The target is an SMP-30/gluconolactonase/LRE-like region-containing protein from Bacteroides, and the chain shown may be one domain of it.

Target sequence: MNKRIIGSVLLAAMTIISCKEAKKADVQVIPLKDSATVISDSLRFCEATCWNGESLYISNFGGDTINPLNTAGKGYIMEFNSGKPSVLIPADGRLNAPKGMCVVDNYLFVADVNSIVVFNLSDVSKSQKIKLPTKDSYVNDLAVNGKNLYATVTNTGNIYKLDVSSPENVKEQTPKLFANIPGANGIIATDSIIYVASYPVDGNTSAPNVIYSIRNLENPITEVFLNRMSQYDGLALSEDGKYLYFSTWVNGNVGKINIKDKKVENLILPIQLTGPADFSIHKGKLYIPDLPNSKVLVY

Its binding site is built mostly from loops, which present hydrophobic side chains, exposed backbone groups and an acidic patch. The partner is a helical minibinder of 73 residues. All structures and binding effects described here are computed, not measured.

Starting binder sequence: MTRREFRRQLAEAYREYLRRAAEEMPDPEDRREFLRLIEESDEPALQLGEAYAMGGLTAEEALREYRRRYGRR

Computed backbone of the complex, before any changes:
């Protein structure tokens, strides 16, 4: 009954429930108190979170309506330190729809539409811009392994590699094609393995839309890690390295995978998310941006 | 915002690109159908927008794929 399936269209139907087996398990919805578990101050269409020491960075598209491909120049990065907000990167035209982020030494790398934008954290007025080939219009997420930064481009599936051993001077690099995974979205790196989640770029979830691992990074070997089709967005690794967390955009879920046995569990979150995107883990807590609602759930 | 409102805003963002893409479609019958689909409701605009703006298909290819999945042909 819940299966209003029209081919590949996600549908579904009811009824409340007048009825019996819409029986929820007695899952307690934990009420939010004073927004202590939700960050919303000064956010506008936030897509990613990233930690640098004691500072939380949150990327924001800005603007009046959601457009992940815009060229409006209203993107900005907020910083939260001990709960105190400040503007790290202002909406000054350098960012359009900033997405995934990572920190290398004292430099912040930001995925932004066709480009990777790099800021000197000692003087954010100093920035570099690495533009990808014109066809690569959706740079989504970034990961670092050693001296290499890896960038996923969701619309082409391209994954680029940059040498970031000298992050103060990367603007003249030509990023190198490292791999291609259809719909490459969230990316996370361990010392020896890169995980990549796939999103259905044509709106139709199909066989390639799974989670992959890439091993032997000098001569990369791409394999399916979790053969479970979904609409994956973000990936994060638990601090002990035992769990890979993922978000699924369409149904607003967050789950985790035990890396050793590949057992999957969906998390029971205290609120329903509309569009959980590129999240991070810090000191045992998830920092999950809910892009359409301009808030970050801390869980 | 609700998921419905979010999908509406995203559909309109895609329409910005899709209207321009339609001008380059060589088959006028396809162009008419494409424009009708994207303007009449949000779901076709989302599907065609994903294929065109995200998937790298041409507008003709995106329409062909849409028809294959949802159409009468």
């Amino acid at each position: 009954m819940n299966k209003r399936i029209i081919g590949s269209v996600l549908l579904a139907a009811m009824t409340i429930i007048s009825c019996k087996e819409a029986k929820k398990a007695d899952v307690q919805v934990i009420p939010l108190k004073d927004s202590a578990t939700v960050i919303s101050d000064s956010l506008r269409f936030c897509e990613a979170t990233c930690w640098n020491g004691e500072s939380l960075y949150i990327s924001n598209f800005g603007g009046d309506t959601i457009n992940p491909l815009n060229t409006a120049g209203k993107g900005y990065i907020m910083e939260f330190n001990s709960g105190k907000p400040s503007v790290l990167i202002p909406a000054d035209g350098r960012l359009n729809a900033p997405k995934g982020m990572c920190v290398v030494d004292n430099y912040l790398f930001v995925a932004d539409v066709n480009s990777i934008v790099v800021f000197n954290l000692s003087d954010v007025s100093k920035s570099q811009k690495i533009k990808l080939p014109t066809k690569d219009s959706y740079v989504n997420d970034l990961a670092v392994n050693g001296k290499n930064l890896y960038a996923t481009v969701t619309n082409t599936g391209n994954i680029y590699k940059l040498d970031v051993s000298s992050p103060e001077n990367v603007k003249e690099q030509t990023p190198k094609l490292f791999a291609n995974i259809p719909g490459a979205n969230g990316i996370i790196a361990t010392d020896s393995i890169i995980y990549v989640a796939s999103y259905p770029v044509d709106g139709n979830t199909s066989a390639p839309n799974v989670i992959y691992s890439i091993r032997n990074l000098e001569n990369p070997i791409t394999e399916v890690f979790l053969n479970r089709m979904s609409q994956y967005d973000g990936l994060a690794l638990s601090e002990d390295g035992k769990y890979l967390y993922f978000s699924t955009w369409v149904n607003g879920n967050v789950g985790k995978i035990n890396i050793k046995d590949k057992k999957v569990e969906n998390l029971i979150l205290p609120i329903q998310l509309t569009g959980p995107a590129d999240f991070s883990i810090h000191k045992g807590k998830l920092y999950i941006p809910d892009l359409p609602n301009s808030k970050v759930l801390v869980y | 915002m609700t998921r419905r409102e979010f999908r509406r805003q995203l559909a309109e963002a895609y329409r910005e690109y899709l209207r321009r893409a339609a001008e380059e479609m060589p088959d006028p019958e396809d162009r008419r159908e494409f424009l009708r689909l994207i303007e009449e409701s949000d779901e076709p605009a989302l599907q065609l927008g994903e294929a065109y703006a995200m998937g790298g298909l041409t507008a003709e290819e995106a329409l062909r794929e849409y028809r294959r999945r949802y159409g009468r042909r």

At the outset, the binder's N-terminus and helix 1 lie along the target's F45, the loop from T65 to L69, W249, V250, T274, P292 and N293. Helices 3 and 4 face the target's Y138, T154 and the loop from V201 to N204. This sequence is the first working design, the best so far, against which a new variant is judged.

The first trial introduces E65→D and R69→K into helix 4, giving a predicted affinity that is compromised. In the working design, binder E65 sits near the like-charged target D202, and binder R69 rests against target N204. Aspartate keeps the negative charge, while lysine gives up arginine's broad guanidinium group. The variant has no reliably modelled placement, so the two effects cannot be separated, and neither mutation is kept.

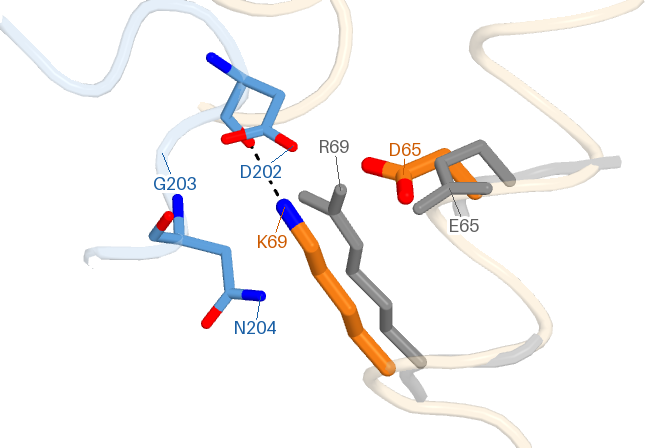
Binder E65→D and R69→K near target D202, G203 and N204, with old side chains gray, new ones orange and target residues blue, as in all close-ups. Only one of the repeated predictions is pictured each time, with dashes for its possible hydrogen bonds; the text counts only contacts that most of the models share.

For the binder carrying Y17→I and E50→K, the modelled association is favored over the working design. In helix 1, isoleucine keeps tyrosine's packing against target L69 but loses its hydrogen bond to that residue's backbone. In helix 3, glutamate lay against target D202 and G203, whereas lysine only grazes V201 to G203. The binder shifts, and its M54 gains contact with target N155. Removing a negative charge beside D202 plausibly helps, although the credit belongs to the pair. Both mutations enter the working design.

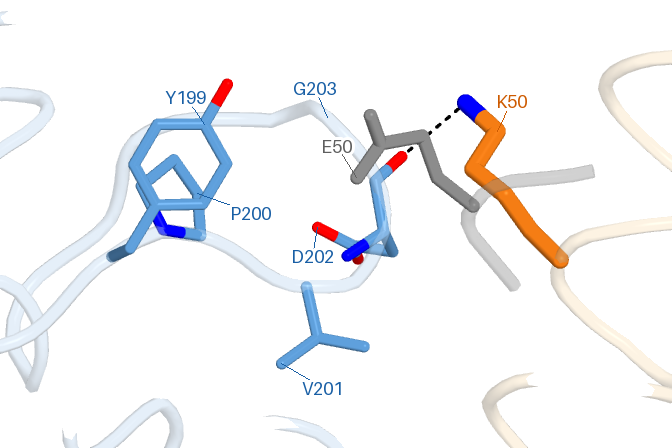
Binder E50→K beside the target segment from Y199 to G203, including D202.

With E16→R and I17→V in helix 1, the predicted outlook for binding is strongly negative. Binder E16 was hydrogen bonding to target N67, and I17 was touching target L69. Arginine reverses the charge, and valine shortens the hydrophobic reach. Either could matter, but no dependable complex emerges to show which, and both are dropped.

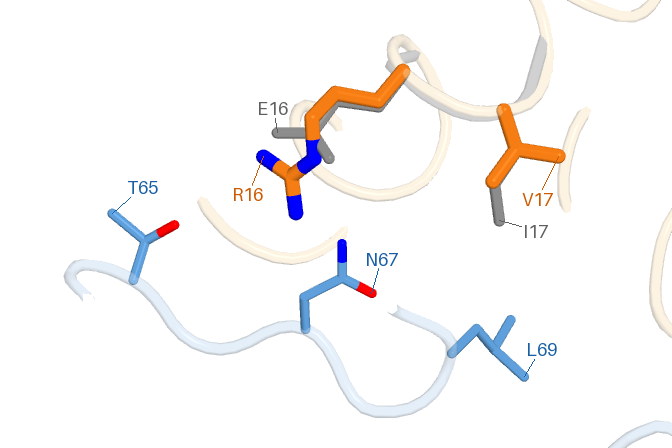
Binder E16→R and I17→V, laid onto the earlier pose, with target T65, N67 and L69.

Introduced alone near the start of helix 1, R3→K improves the predicted affinity. Arginine was donating a hydrogen bond to the backbone of target T274. Lysine bonds to the backbone of target V250 instead, and the binder moves again. Both residues are positive donors, so the gain probably reflects how the slimmer lysine fits among these loops. K3 is carried forward.

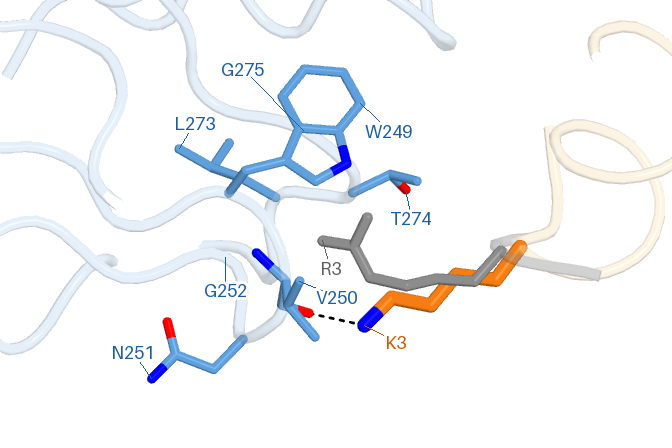
Binder R3→K among target residues including W249, V250 and T274.

When K3→R is combined with L10→F, the computed association is heavily disfavored, and the binder finds no convincing position. The first mutation undoes the previous gain, and the second enlarges a helix 1 side chain that was resting on target P68. The same sequence with R3 and L10 did dock, which suggests that the aromatic ring is too bulky here. The working design stands.

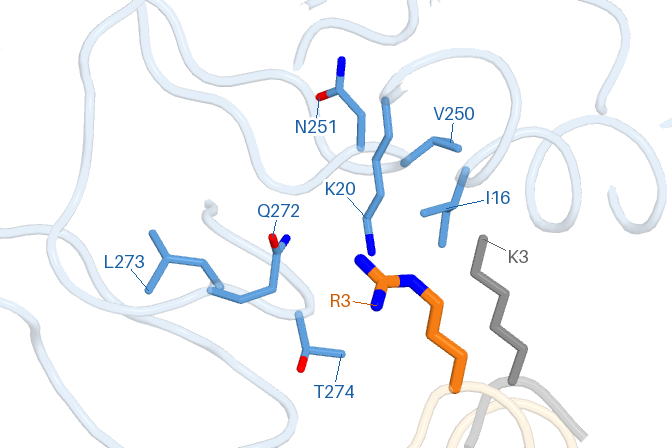
Binder K3→R with nearby target residues including V250, N251 and T274.

For K50→L and M54→L in helix 3, the modelled outlook is sharply negative. Leucine at 50 still meets target D202, as lysine did, but offers the acid no countercharge. Leucine at 54 retains methionine's contacts with target Y138 and V201 but misses N155, and binder A53 loses a backbone hydrogen bond to target S137. Long, flexible side chains may suit this polar surface better than branched ones. Neither mutation is retained.

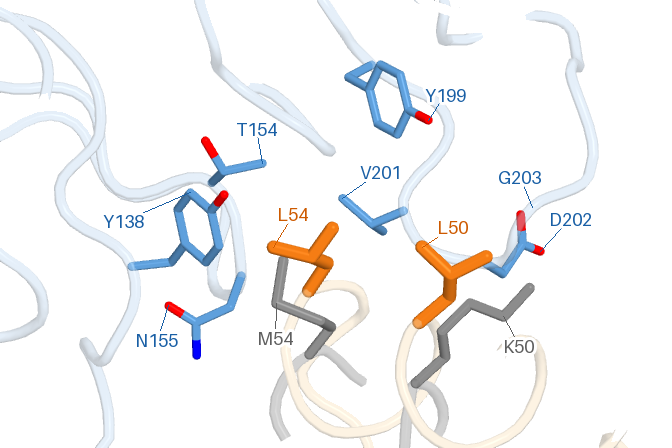
Binder K50→L and M54→L facing target residues including Y138, N155, V201 and D202.

The single mutation A13→S gives a predicted affinity that is severely compromised. Alanine's methyl group was tucked against target N67, and with serine there is no trustworthy model of the complex. A hydroxyl may be costly to bury here, and serine is a poorer helix former, but the contacts alone do not explain so large a loss. Alanine stays.

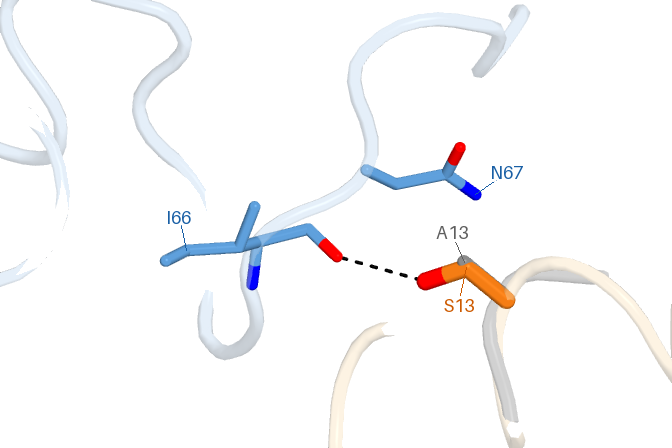
Binder A13→S next to target I66 and N67.

For the binder carrying Q9→L, the predicted association falls far behind the working design. Glutamine in helix 1 both leans on target T65 and hydrogen bonds to the backbone of target I66. Leucine is similar in size but cannot make that bond, a likely reason why the variant has no settled placement. Q9 is kept.

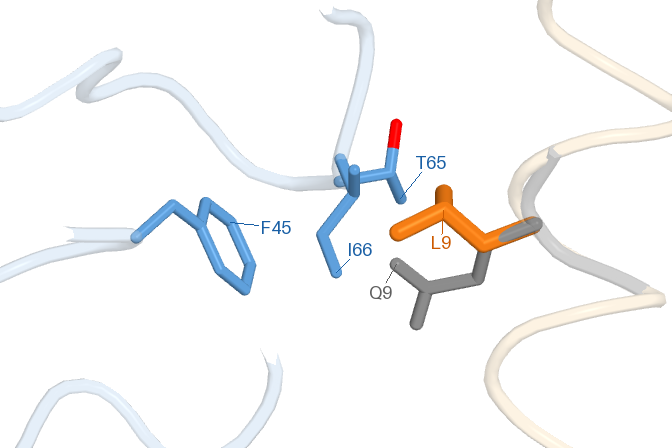
Binder Q9→L, laid onto the earlier pose, with target F45, T65 and I66.

With F6→H and E16→A in helix 1, the computed outlook is very unfavorable, and the docking is again uncertain. Binder F6 was nestled among target I66, W249 and P292, while E16 by now only brushed target N67. Putting a polar imidazole into that hydrophobic cluster seems the likelier cause, though the trial does not isolate it. Both mutations are discarded.

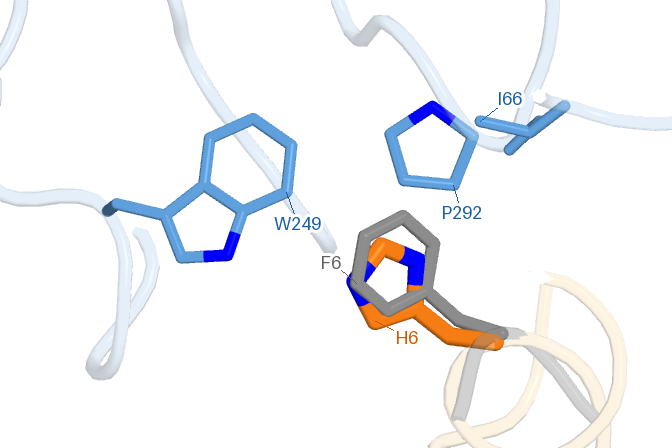
Binder F6→H, laid onto the earlier pose, with target I66, W249 and P292.

Introduced together, M1→T and Q9→W greatly reduce the predicted affinity. The binder's N-terminal methionine was lying across target F45, I66 and P292, with its backbone hydrogen bonded to target N293. Threonine has less nonpolar reach, and tryptophan replaces glutamine's amide with a large ring system. No reliable complex is available to apportion the loss, and the working design is unchanged.

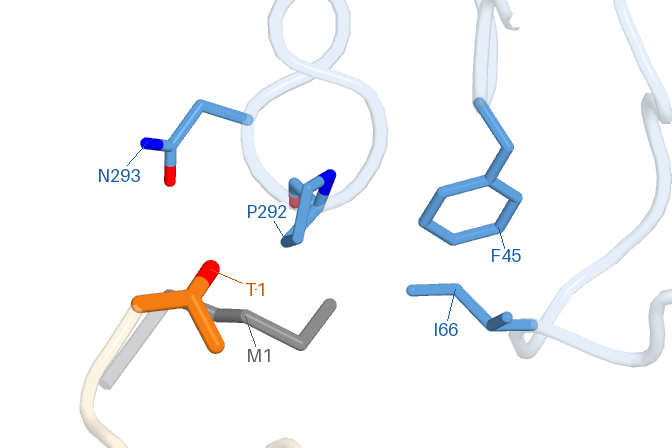
Binder M1→T, laid onto the earlier pose, with target F45, I66, P292 and N293.

For the binder carrying M1→D and A53→V, the modelled association is strongly disfavored and its geometry unresolved. Aspartate brings a charge to the hydrophobic surface that methionine covered. Valine adds branching in helix 3, where the backbone of A53 was bonded to target S137. Either could be disruptive, and neither is adopted.

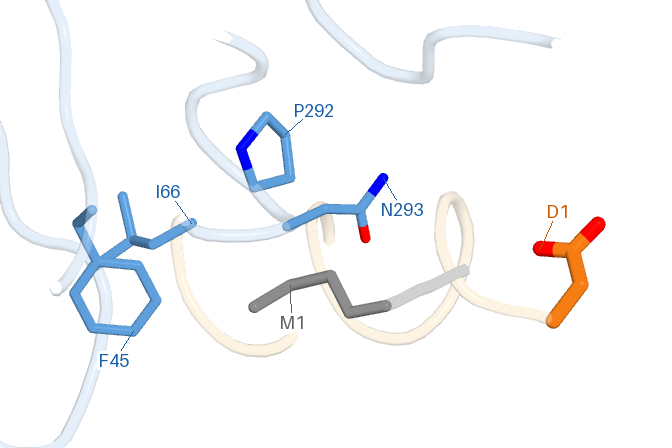
Binder M1→D, laid onto the earlier pose, with target F45, I66, P292 and N293.

With F6→L and E16→D, the predicted outlook is positive. Leucine preserves phenylalanine's contacts with target I66, W249 and P292, while aspartate gives up the faint touch on target N67 and has no steady partner. Binder Q9 and L10 now pack against target I66, although M1 leaves it and the bond between binder A53 and target S137 is lost. The smaller leucine may let helix 1 settle around I66, but a contribution from D16 cannot be excluded. Both join the working design.

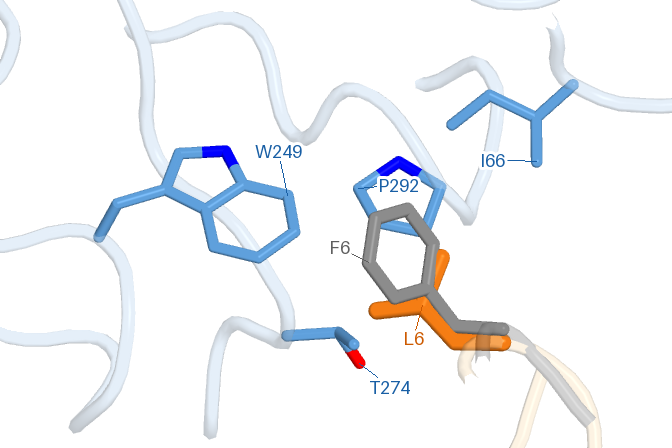
Binder F6→L with target I66, W249, T274 and P292.

Introducing L6→Y and K50→H gives a much poorer predicted affinity. Tyrosine meets the same three target residues as leucine, and histidine still lies against target D202. Binder M1 regains target I66, K3 bonds to the backbone of target W249, and binder R69 forms a salt bridge with D202. However, Q9 and L10 lose their packing on I66. The larger ring may displace helix 1, and the mostly neutral histidine may complement D202 less well. Despite the added contacts, the pair is set aside.

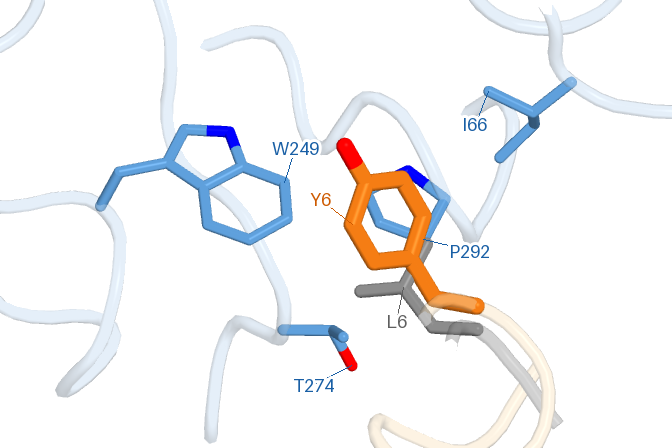
Binder L6→Y with target I66, W249, T274 and P292.

For the binder carrying L10→N, the computed association is far less favorable, with no credible docking. Leucine was bridging target I66 and P68, and the shorter, polar asparagine is presumably a poor match for both. Together with the phenylalanine variant, this suggests a need for moderate size as well as hydrophobicity. L10 remains.

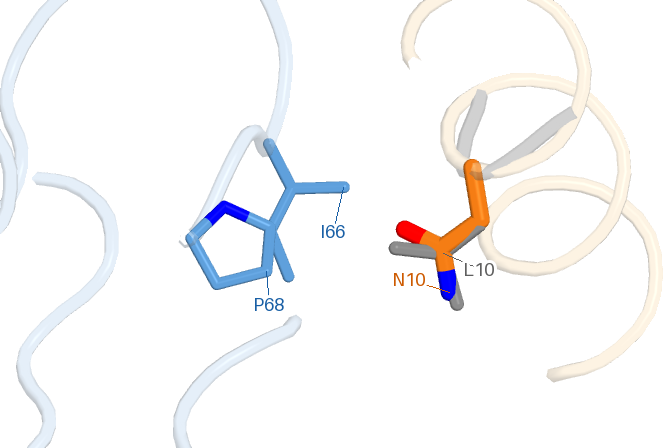
Binder L10→N, laid onto the earlier pose, with target I66 and P68.

The best design overall carries R3→K, F6→L, E16→D, Y17→I and E50→K. It is predicted to bind far better than the starting binder, and its interface is modelled with confidence.

Final binder sequence: MTKRELRRQLAEAYRDILRRAAEEMPDPEDRREFLRLIEESDEPALQLGKAYAMGGLTAEEALREYRRRYGRR

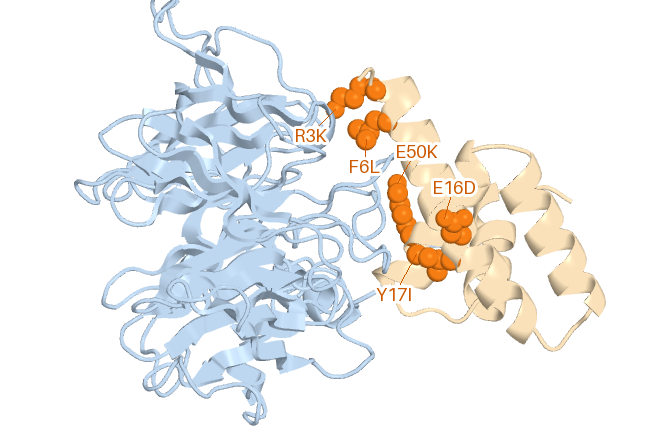
The whole final complex, with the target pale blue, the binder pale orange and side chains that differ from the start as orange spheres.

For this target, the predictions favor an aliphatic face along the binder's N-terminus and helix 1. It consists of M1 on target F45 and P292, L6 among I66, W249 and P292, L10 across I66 and P68, a small A13 against N67, and I17 on L69. Binder K3 and Q9 secure it with hydrogen bonds to the target backbone at V250 and I66. On helix 3, the favored residues are a positive K50 beside target D202 and a flexible M54 against Y138, N155 and V201.

The clearest changes to avoid, according to the predictions, are a polar or bulky residue at binder position 10, serine at 13 and loss of the amide at 9. Evidence from paired mutations also argues, less firmly, against short polar residues at 1, polar rings at 6 and removal of the positive charge at 50.